# Fitting a nanobody to a fish mannan-binding lectin

An isoleucine on a loop of the target, mannan-binding lectin from Gadoidei, marks the spot where the starting nanobody's framework, CDR2 and CDR3 converge.

Target sequence: MNKNSISTNEEMLHGEFLKSLNGNYRAVFQIDSNLVIYGTTALWHTDTAQTTGVRLVLQDDGNLVMVTHKKSIVWNTETKDKQVSQRMRLTLTDAGYLEITRDGEKIWTSENSKGTKP

Starting nanobody: QVQLVESGGGSVQPGESLRLSCQASGRLISNLVMAWYRQAPGKQRELVARIKTNGGTVYGDSAWGRFTISRDNTRNTVYLQMTSLNVEDTAVYYCNGIEYESSGIVPRGIYWGRGTQVTVSS

This is the structural model for those sequences.
């Protein structure tokens, strides 16, 4: 599957990935629980390898969270808002970064953020 | 050459237990992150359990509380103890190992076994 994005309340499990439309980049939620953007080399990662996260979820509150089976947060973007949206999208761009939009407006990018491990 | 060989699968009734084994060769499991995955017909492969090089463990949602991953470095073997089995646990169970480059970011090798069938039926 060559999708470049996930939408509101969708999730990625271990081994699943997004692929940029130009084919040059992949964002992989690895079986080791790391989230890594690859070009020819690893370009960016959450630094969550060998931790306990099993699910990456784009929540309707605007937050992208990596959680354990007990729903503890291992990593997140800290983009939670009190108002929910049904128009969330996480996209791997053709420039090789991840971007979160809420109702079409960019609210987070991996280009200038590593996210947060609580 | 790295090989992972699963054994211990079979047919059991609901409520019974099974212990799966995964024997590695070509690498020491003490240097690998080891895991069990499973795949039922028509479903995606899912994480059952993982054991890190430091001994820390992770369990998938369907396995939590019922299954235990462990390892024996002297036998170079990883185990999955499954208890309270039900029909939804019917699947092929796969052993997995990951070896990393020195950075710890990029897997240097990802190894899979051929799988062992577990069938739970009354």
């Amino acid at each position: 599957m060559n999708k470049n994005s996930i939408s509101t309340n969708e999730e990625m499990l271990h081994g699943e990935f997004l692929k940029s439309l130009n084919g040059n980049y992949r964002a992989v939620f690895q079986i080791d629980s790391n989230l890594v953007i690859y070009g020819t080399t690893a370009l960016w990662h959450t630094d969550t390898a060998q931790t306990t996260g099993v699910r990456l979820v784009l929540q309707d509150d605007g937050n992208l969270v990596m959680v354990t089976h007990k729903k503890s947060i291992v990593w997140n973007t800290e983009t939670k808002d009190k108002q929910v949206s049904q128009r969330m999208r996480l996209t791997l761009t053709d420039a090789g970064y991840l971007e979160i939009t809420r109702d079409g407006e960019k609210i987070w990018t991996s280009e200038n953020s590593k996210g947060t491990k609580p | 050459q790295v090989q992972l060989v699963e054994s211990g699968g079979g047919s059991v009734q609901p409520g019974e237990s099974l212990r799966l084994s995964c024997q590695a060769s070509g690498r020491l499991i003490s240097n690998l992150v080891m895991a069990w995955y499973r795949q039922a017909p028509g479903k995606q492969r899912e994480l059952v359990a993982r054991i890190k090089t430091n001994g820390g463990t992770v369990y998938g949602d369907s396995a939590w509380g019922r299954f235990t991953i462990s390892r024996d470095n002297t036998r170079n073997t990883v185990y999955l103890q499954m208890t309270s089995l039900n029909v939804e646990d019917t699947a092929v169970y796969y052993c997995n190992g990951i070896e990393y480059e020195s950075s710890g970011i990029v897997p240097r090798g990802i190894y899979w076994g051929r799988g062992t069938q577990v069938t739970v039926s009354s």

All structures and outcomes here come from computation, not from binding measurements. Numbering runs sequentially along each chain rather than by an antibody scheme. Each mutant is made from, and compared with, the parent sequence, meaning the best nanobody so far.

## Around the target's Ile31 and His45

Problem: In CDR3, Ile105 rests against target His45 and Ile110 against target Ile31. What does Ile105Ser + Ile110Ala do?

Solution: The pair is predicted to be deleterious, and no reliable pose emerges. Both mutations remove hydrophobic surface, a likely cause, though their effects cannot be separated.

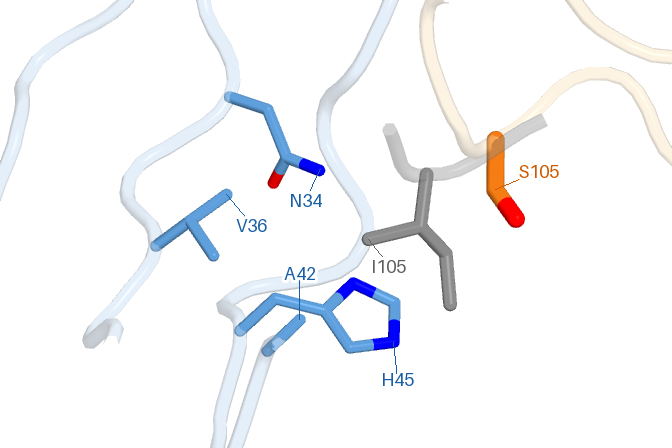
Ile105Ser is overlaid on the parent pose, with the old side chain gray, the new one orange, and target Asn34, Val36, Ala42 and His45 blue. Each close-up shows one of several predicted models, with close polar atoms joined by dashes; the discussion ignores those that don't recur across predictions.

Problem: Arg50 in CDR2 hydrogen-bonds to the backbone of target Ile31, while Tyr100 in CDR3 hydrogen-bonds to target Asp32 and contacts target Gln50. How does Arg50Pro + Tyr100Gln fare?

Solution: Predicted affinity decreases, and the nanobody's placement becomes uncertain. Proline cannot donate a hydrogen bond and glutamine lacks tyrosine's ring, so either could be responsible.

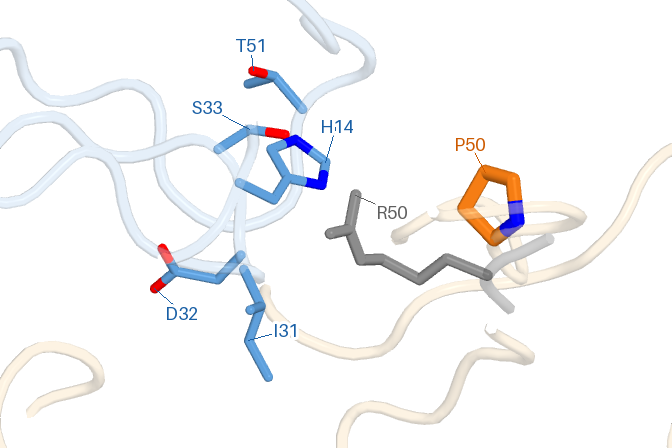
Arg50Pro is overlaid on the parent pose near target Ile31, Asp32 and Thr51.

Problem: Asn96 in CDR3 only grazes target Ile31. What follows from Asn96Tyr?

Solution: The mutant scores below the parent sequence and has no dependable pose. The larger side chain, or its hydroxyl, may be hard to accommodate here.

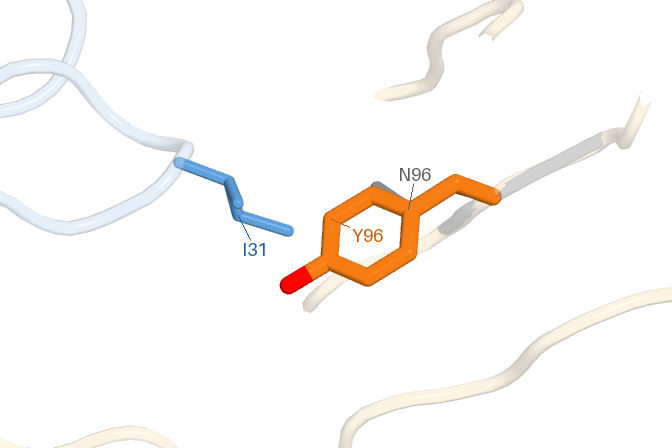
Asn96Tyr is overlaid on the parent pose beside target Ile31.

Problem: Ile98 in CDR3 sits against target Ile31. What is the effect of Ile98Val?

Solution: This mutant is less likely to bind, by the model, and its position is unresolved. Valine is one carbon shorter, which may loosen the hydrophobic fit.

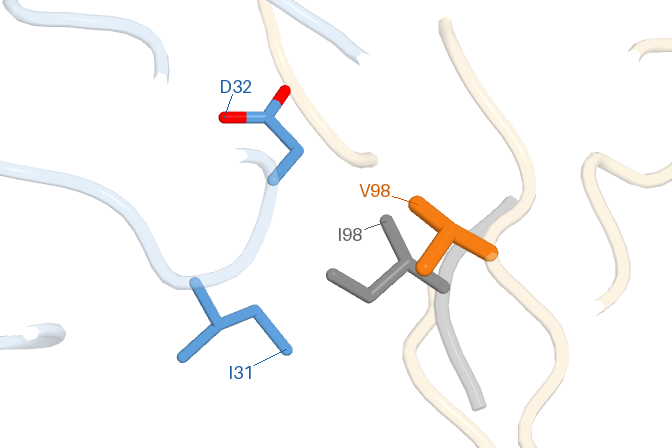
Ile98Val is shown with target Ile31 and Asp32.

## CDR3 and the target's strands

Problem: Gly104 has no lasting target contact, and its neighbor Ile105 leans on target His45. How does Gly104Tyr + Ile105Glu compare?

Solution: It scores below the parent sequence, with no trustworthy placement. A charge may suit the packing at position 105 poorly, or the loop may need glycine's flexibility.

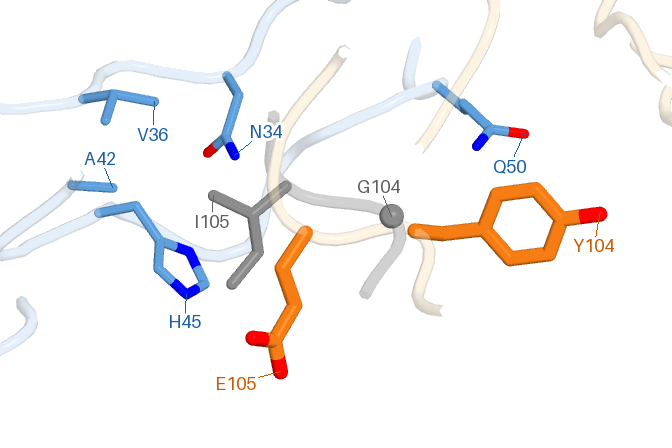
Gly104Tyr + Ile105Glu is shown with target Val36, Ala42, His45 and Gln50.

Problem: Ile105Gly + Gly109Pro changes the residue touching target His45 and a CDR3 glycine with no stable contact. What happens?

Solution: Predicted affinity falls, so the starting design remains the parent sequence. No convincing pose is found, perhaps because glycine offers no side chain for packing or because proline reshapes the loop.

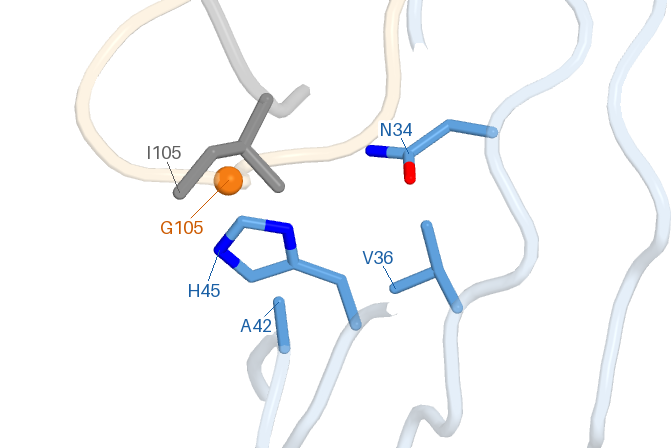
Ile105Gly is shown with target Asn34, Val36, Ala42 and His45.

Problem: Ile105 contacts target His45, while Val106 just brushes target Tyr38 and Ala42. What comes of Ile105Val + Val106Arg?

Solution: The pair is predicted to be beneficial, and this mutant becomes the parent sequence. Val105 nestles against target Val36 and Ala42, and its backbone hydrogen-bonds to target Gln30. Arg106 lies against target Tyr38. Valine plausibly fits the small nonpolar patch and arginine the aromatic ring, but this mutant alone cannot divide the credit.

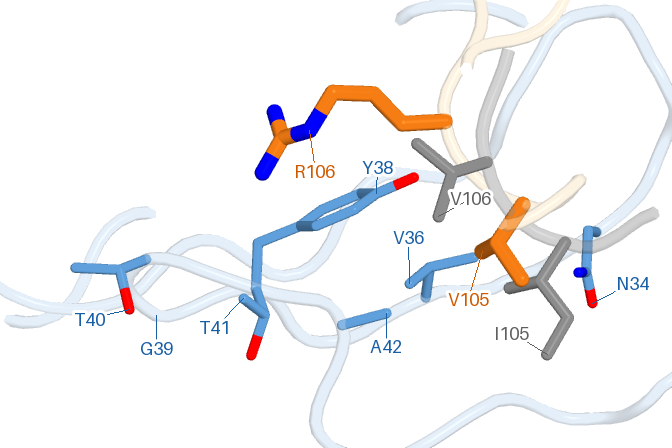
Ile105Val + Val106Arg is shown with target Val36, Tyr38, Thr40 and Ala42.

## The target's Ile31 and Thr52

Problem: Tyr59 in CDR2 skims target Thr52, and Asn96 skims target Ile31. What does Tyr59Arg + Asn96Phe do?

Solution: Predicted affinity increases greatly, and both mutations join the parent sequence. Arg59 still hardly reaches target Thr52, but Phe96 presses against target Ile31, where Ile110 loses its close contact. The nanobody's Arg50 gains hydrogen bonds to target Gln50, and its Asp61 bonds to the backbone of target His69.

A nonpolar ring should suit isoleucine, and tyrosine's hydroxyl might explain the earlier result at position 96. However, that mutant has a different parent sequence, and Phe96 is not tested apart from Arg59.

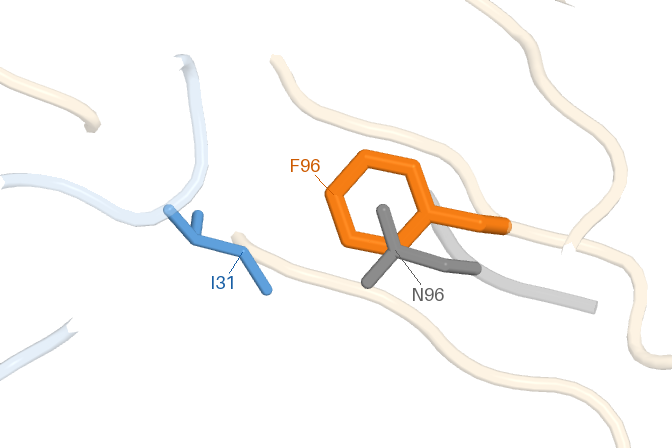
Asn96Phe is shown beside target Ile31.

## The target's Tyr38 and Gln50

Problem: Arg106 now lies against target Tyr38 and hydrogen-bonds to the backbone of target Thr40. How does the reversion Arg106Val fare?

Solution: It is predicted to be strongly deleterious. Valine still touches target Tyr38 but loses the hydrogen bond, and neighboring Val105 parts from target Gln30 and Ala42. Arginine therefore seems to anchor this stretch of CDR3.

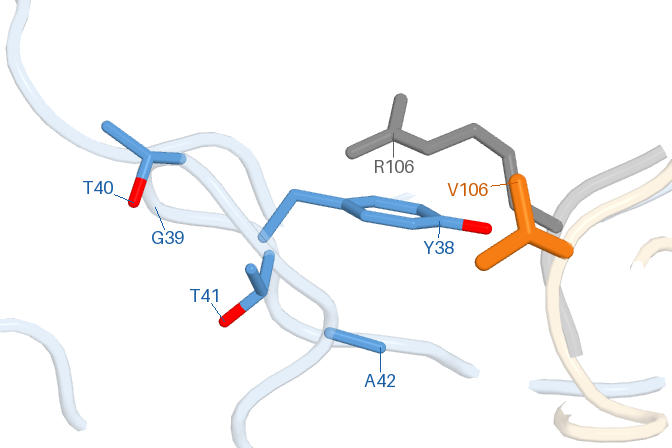
Arg106Val is shown with target Tyr38 through Ala42.

Problem: Arg106 engages target Tyr38 and Thr40, while Ile110 now only grazes target Ile31. What about Arg106Val + Ile110Gln?

Solution: The mutant scores far below the parent sequence. Gln110 stays at the fringe of target Ile31, and Val105 loses the same contacts as before. The missing arginine is probably explanation enough.

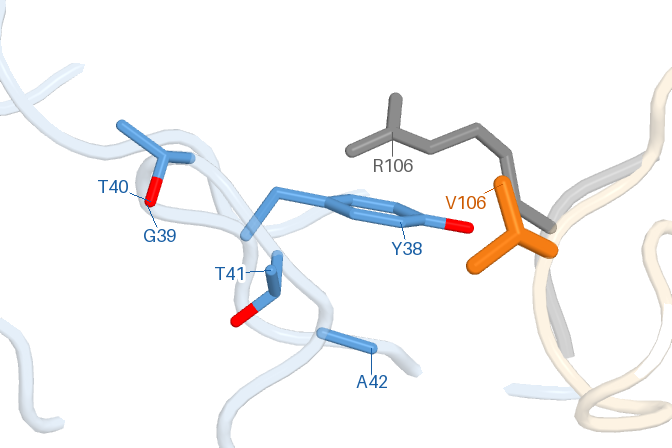
Arg106Val is shown near target Tyr38, Thr40 and Ala42.

Problem: Lys52 in CDR2 lies along target Gln50. What is the result of Lys52Asp?

Solution: Predicted affinity decreases sharply. Asp52 makes no persistent contact, and the nanobody's Asp61 lets go of target His69. Aspartate is probably too short to replace lysine, and the reversed charge may also matter.

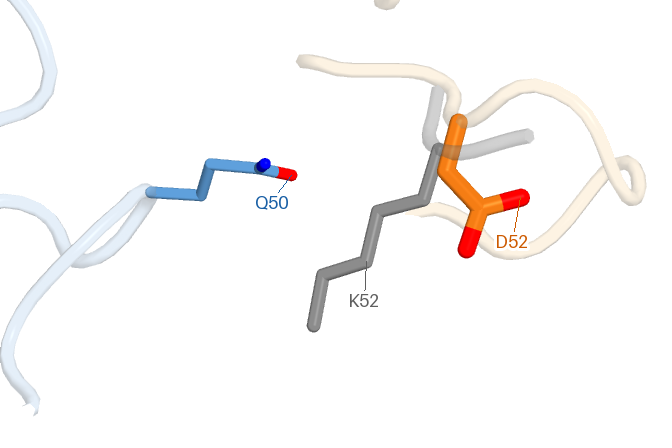
Lys52Asp is shown with target Gln50.

Problem: With Arg106 on target Tyr38 and Thr40, and Ile110 at the edge of target Ile31, how does Arg106Val + Ile110Val compare?

Solution: It is far less likely to bind, by the model. Val106 keeps only target Tyr38, and Val110 has no stable contact. Val105 again leaves target Gln30 and Ala42, and Lys52 leaves target Gln50. Losing arginine is again the likely main cause.

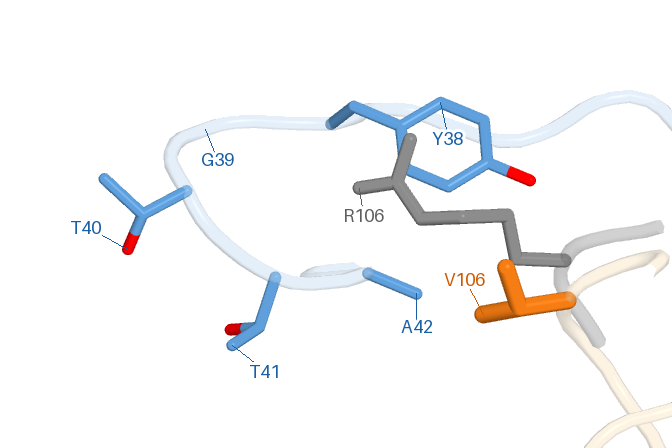
Arg106Val is shown alongside target Tyr38, Gly39, Thr40, Thr41 and Ala42.

Problem: Arg106Tyr puts an aromatic ring at the position that meets target Tyr38 and the Thr40 backbone. What happens?

Solution: The mutant scores far below the parent sequence and cannot be placed with confidence. Together with the valine results, this suggests that the site favors arginine's reach and hydrogen-bonding tip over bulk alone.

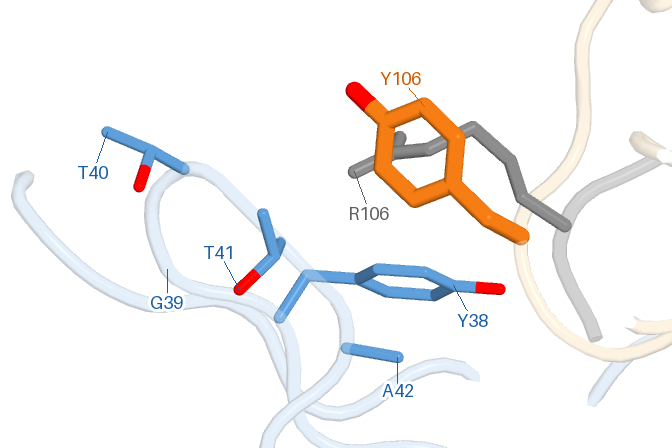
Arg106Tyr is shown with target Tyr38 through Ala42.

## The target's Asp32 and Gln50

Problem: Tyr100 rests on target Asp32 and hydrogen-bonds to both it and target Gln50. What does Tyr100Leu do?

Solution: The mutation is predicted to be highly deleterious. The nanobody adopts a different pose, with Leu100 scarcely reaching target Ile31. Leucine's side chain cannot form the hydrogen bonds that probably help orient the binder.

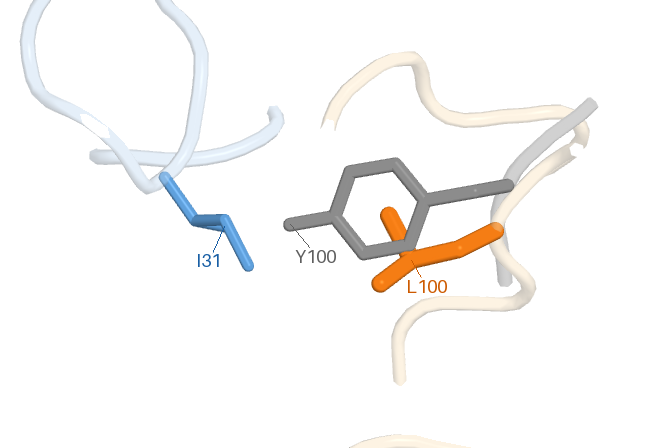
Tyr100Leu is shown near target Ile31, with the parent nanobody overlaid on the new pose.

Problem: The nanobody's Arg50 hydrogen-bonds to the side chain of target Gln50 and the backbone of target Gln50 and Thr51. Tyr100 bonds to target Asp32 and Gln50. How does Arg50His + Tyr100His fare?

Solution: Predicted affinity decreases steeply. His50 retains packing and the backbone bond at target Gln50, and His100 still bonds to target Asp32. Their other hydrogen bonds vanish, as does the bond from Asp61 to target His69. The shorter histidines may span this polar patch poorly, though neither can be singled out.

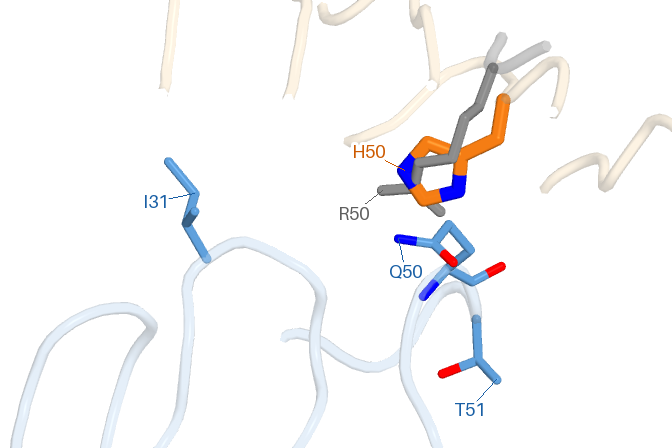
Arg50His is shown with target Ile31, Gln50 and Thr51.

Problem: Val33 in CDR1 sits against target Gln50. What is the effect of Val33Ser?

Solution: The mutant scores above the parent sequence and replaces it. Ser33 hydrogen-bonds to target Gln50, and Tyr100 settles against the same residue, while the nanobody's Arg50 gives up its hydrogen bonds to target Gln50 and Thr51. A small hydroxyl-bearing side chain likely suits the glutamine's amide, and those arginine bonds appear replaceable.

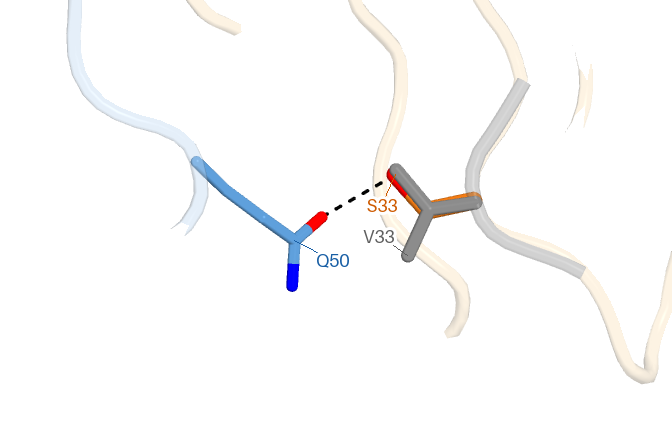
Val33Ser is shown with target Gln50.

## The whole interface

The best design carries Val33Ser + Tyr59Arg + Asn96Phe + Ile105Val + Val106Arg. It scores far above the starting nanobody, and its interface is predicted with confidence.

Final sequence: QVQLVESGGGSVQPGESLRLSCQASGRLISNLSMAWYRQAPGKQRELVARIKTNGGTVRGDSAWGRFTISRDNTRNTVYLQMTSLNVEDTAVYYCFGIEYESSGVRPRGIYWGRGTQVTVSS

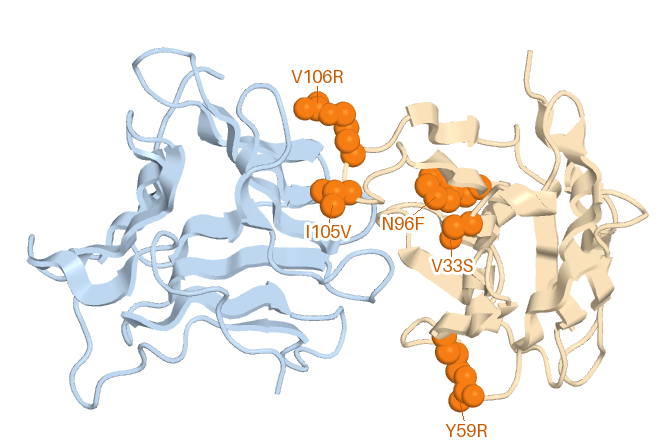
The final complex shows the target in pale blue and the nanobody in pale orange, with side chains that differ from the start as orange spheres.

The predictions favor nonpolar side chains on the target's hydrophobic spots: Phe96 and framework Trp112 on target Ile31, and Val105 on target Val36, Ala42 and His45. Beside Val105 they favor a long hydrogen-bond donor, Arg106, reaching target Tyr38 and the Thr40 backbone.

At target Asp32 and Gln50, they favor the ring and hydroxyl of Tyr100, a small polar Ser33, and the long side chains of Arg50 and Lys52. Framework Glu46 meets target His69, and framework Asp61 hydrogen-bonds to target His69 and Lys70.

By the model, the clearest things to avoid are valine or tyrosine at nanobody position 106, aspartate at 52 and leucine at 100. In the starting design, Ile98Val and Asn96Tyr are also disfavored, as are serine, glutamate and glycine at 105, although those last three are seen only alongside other mutations.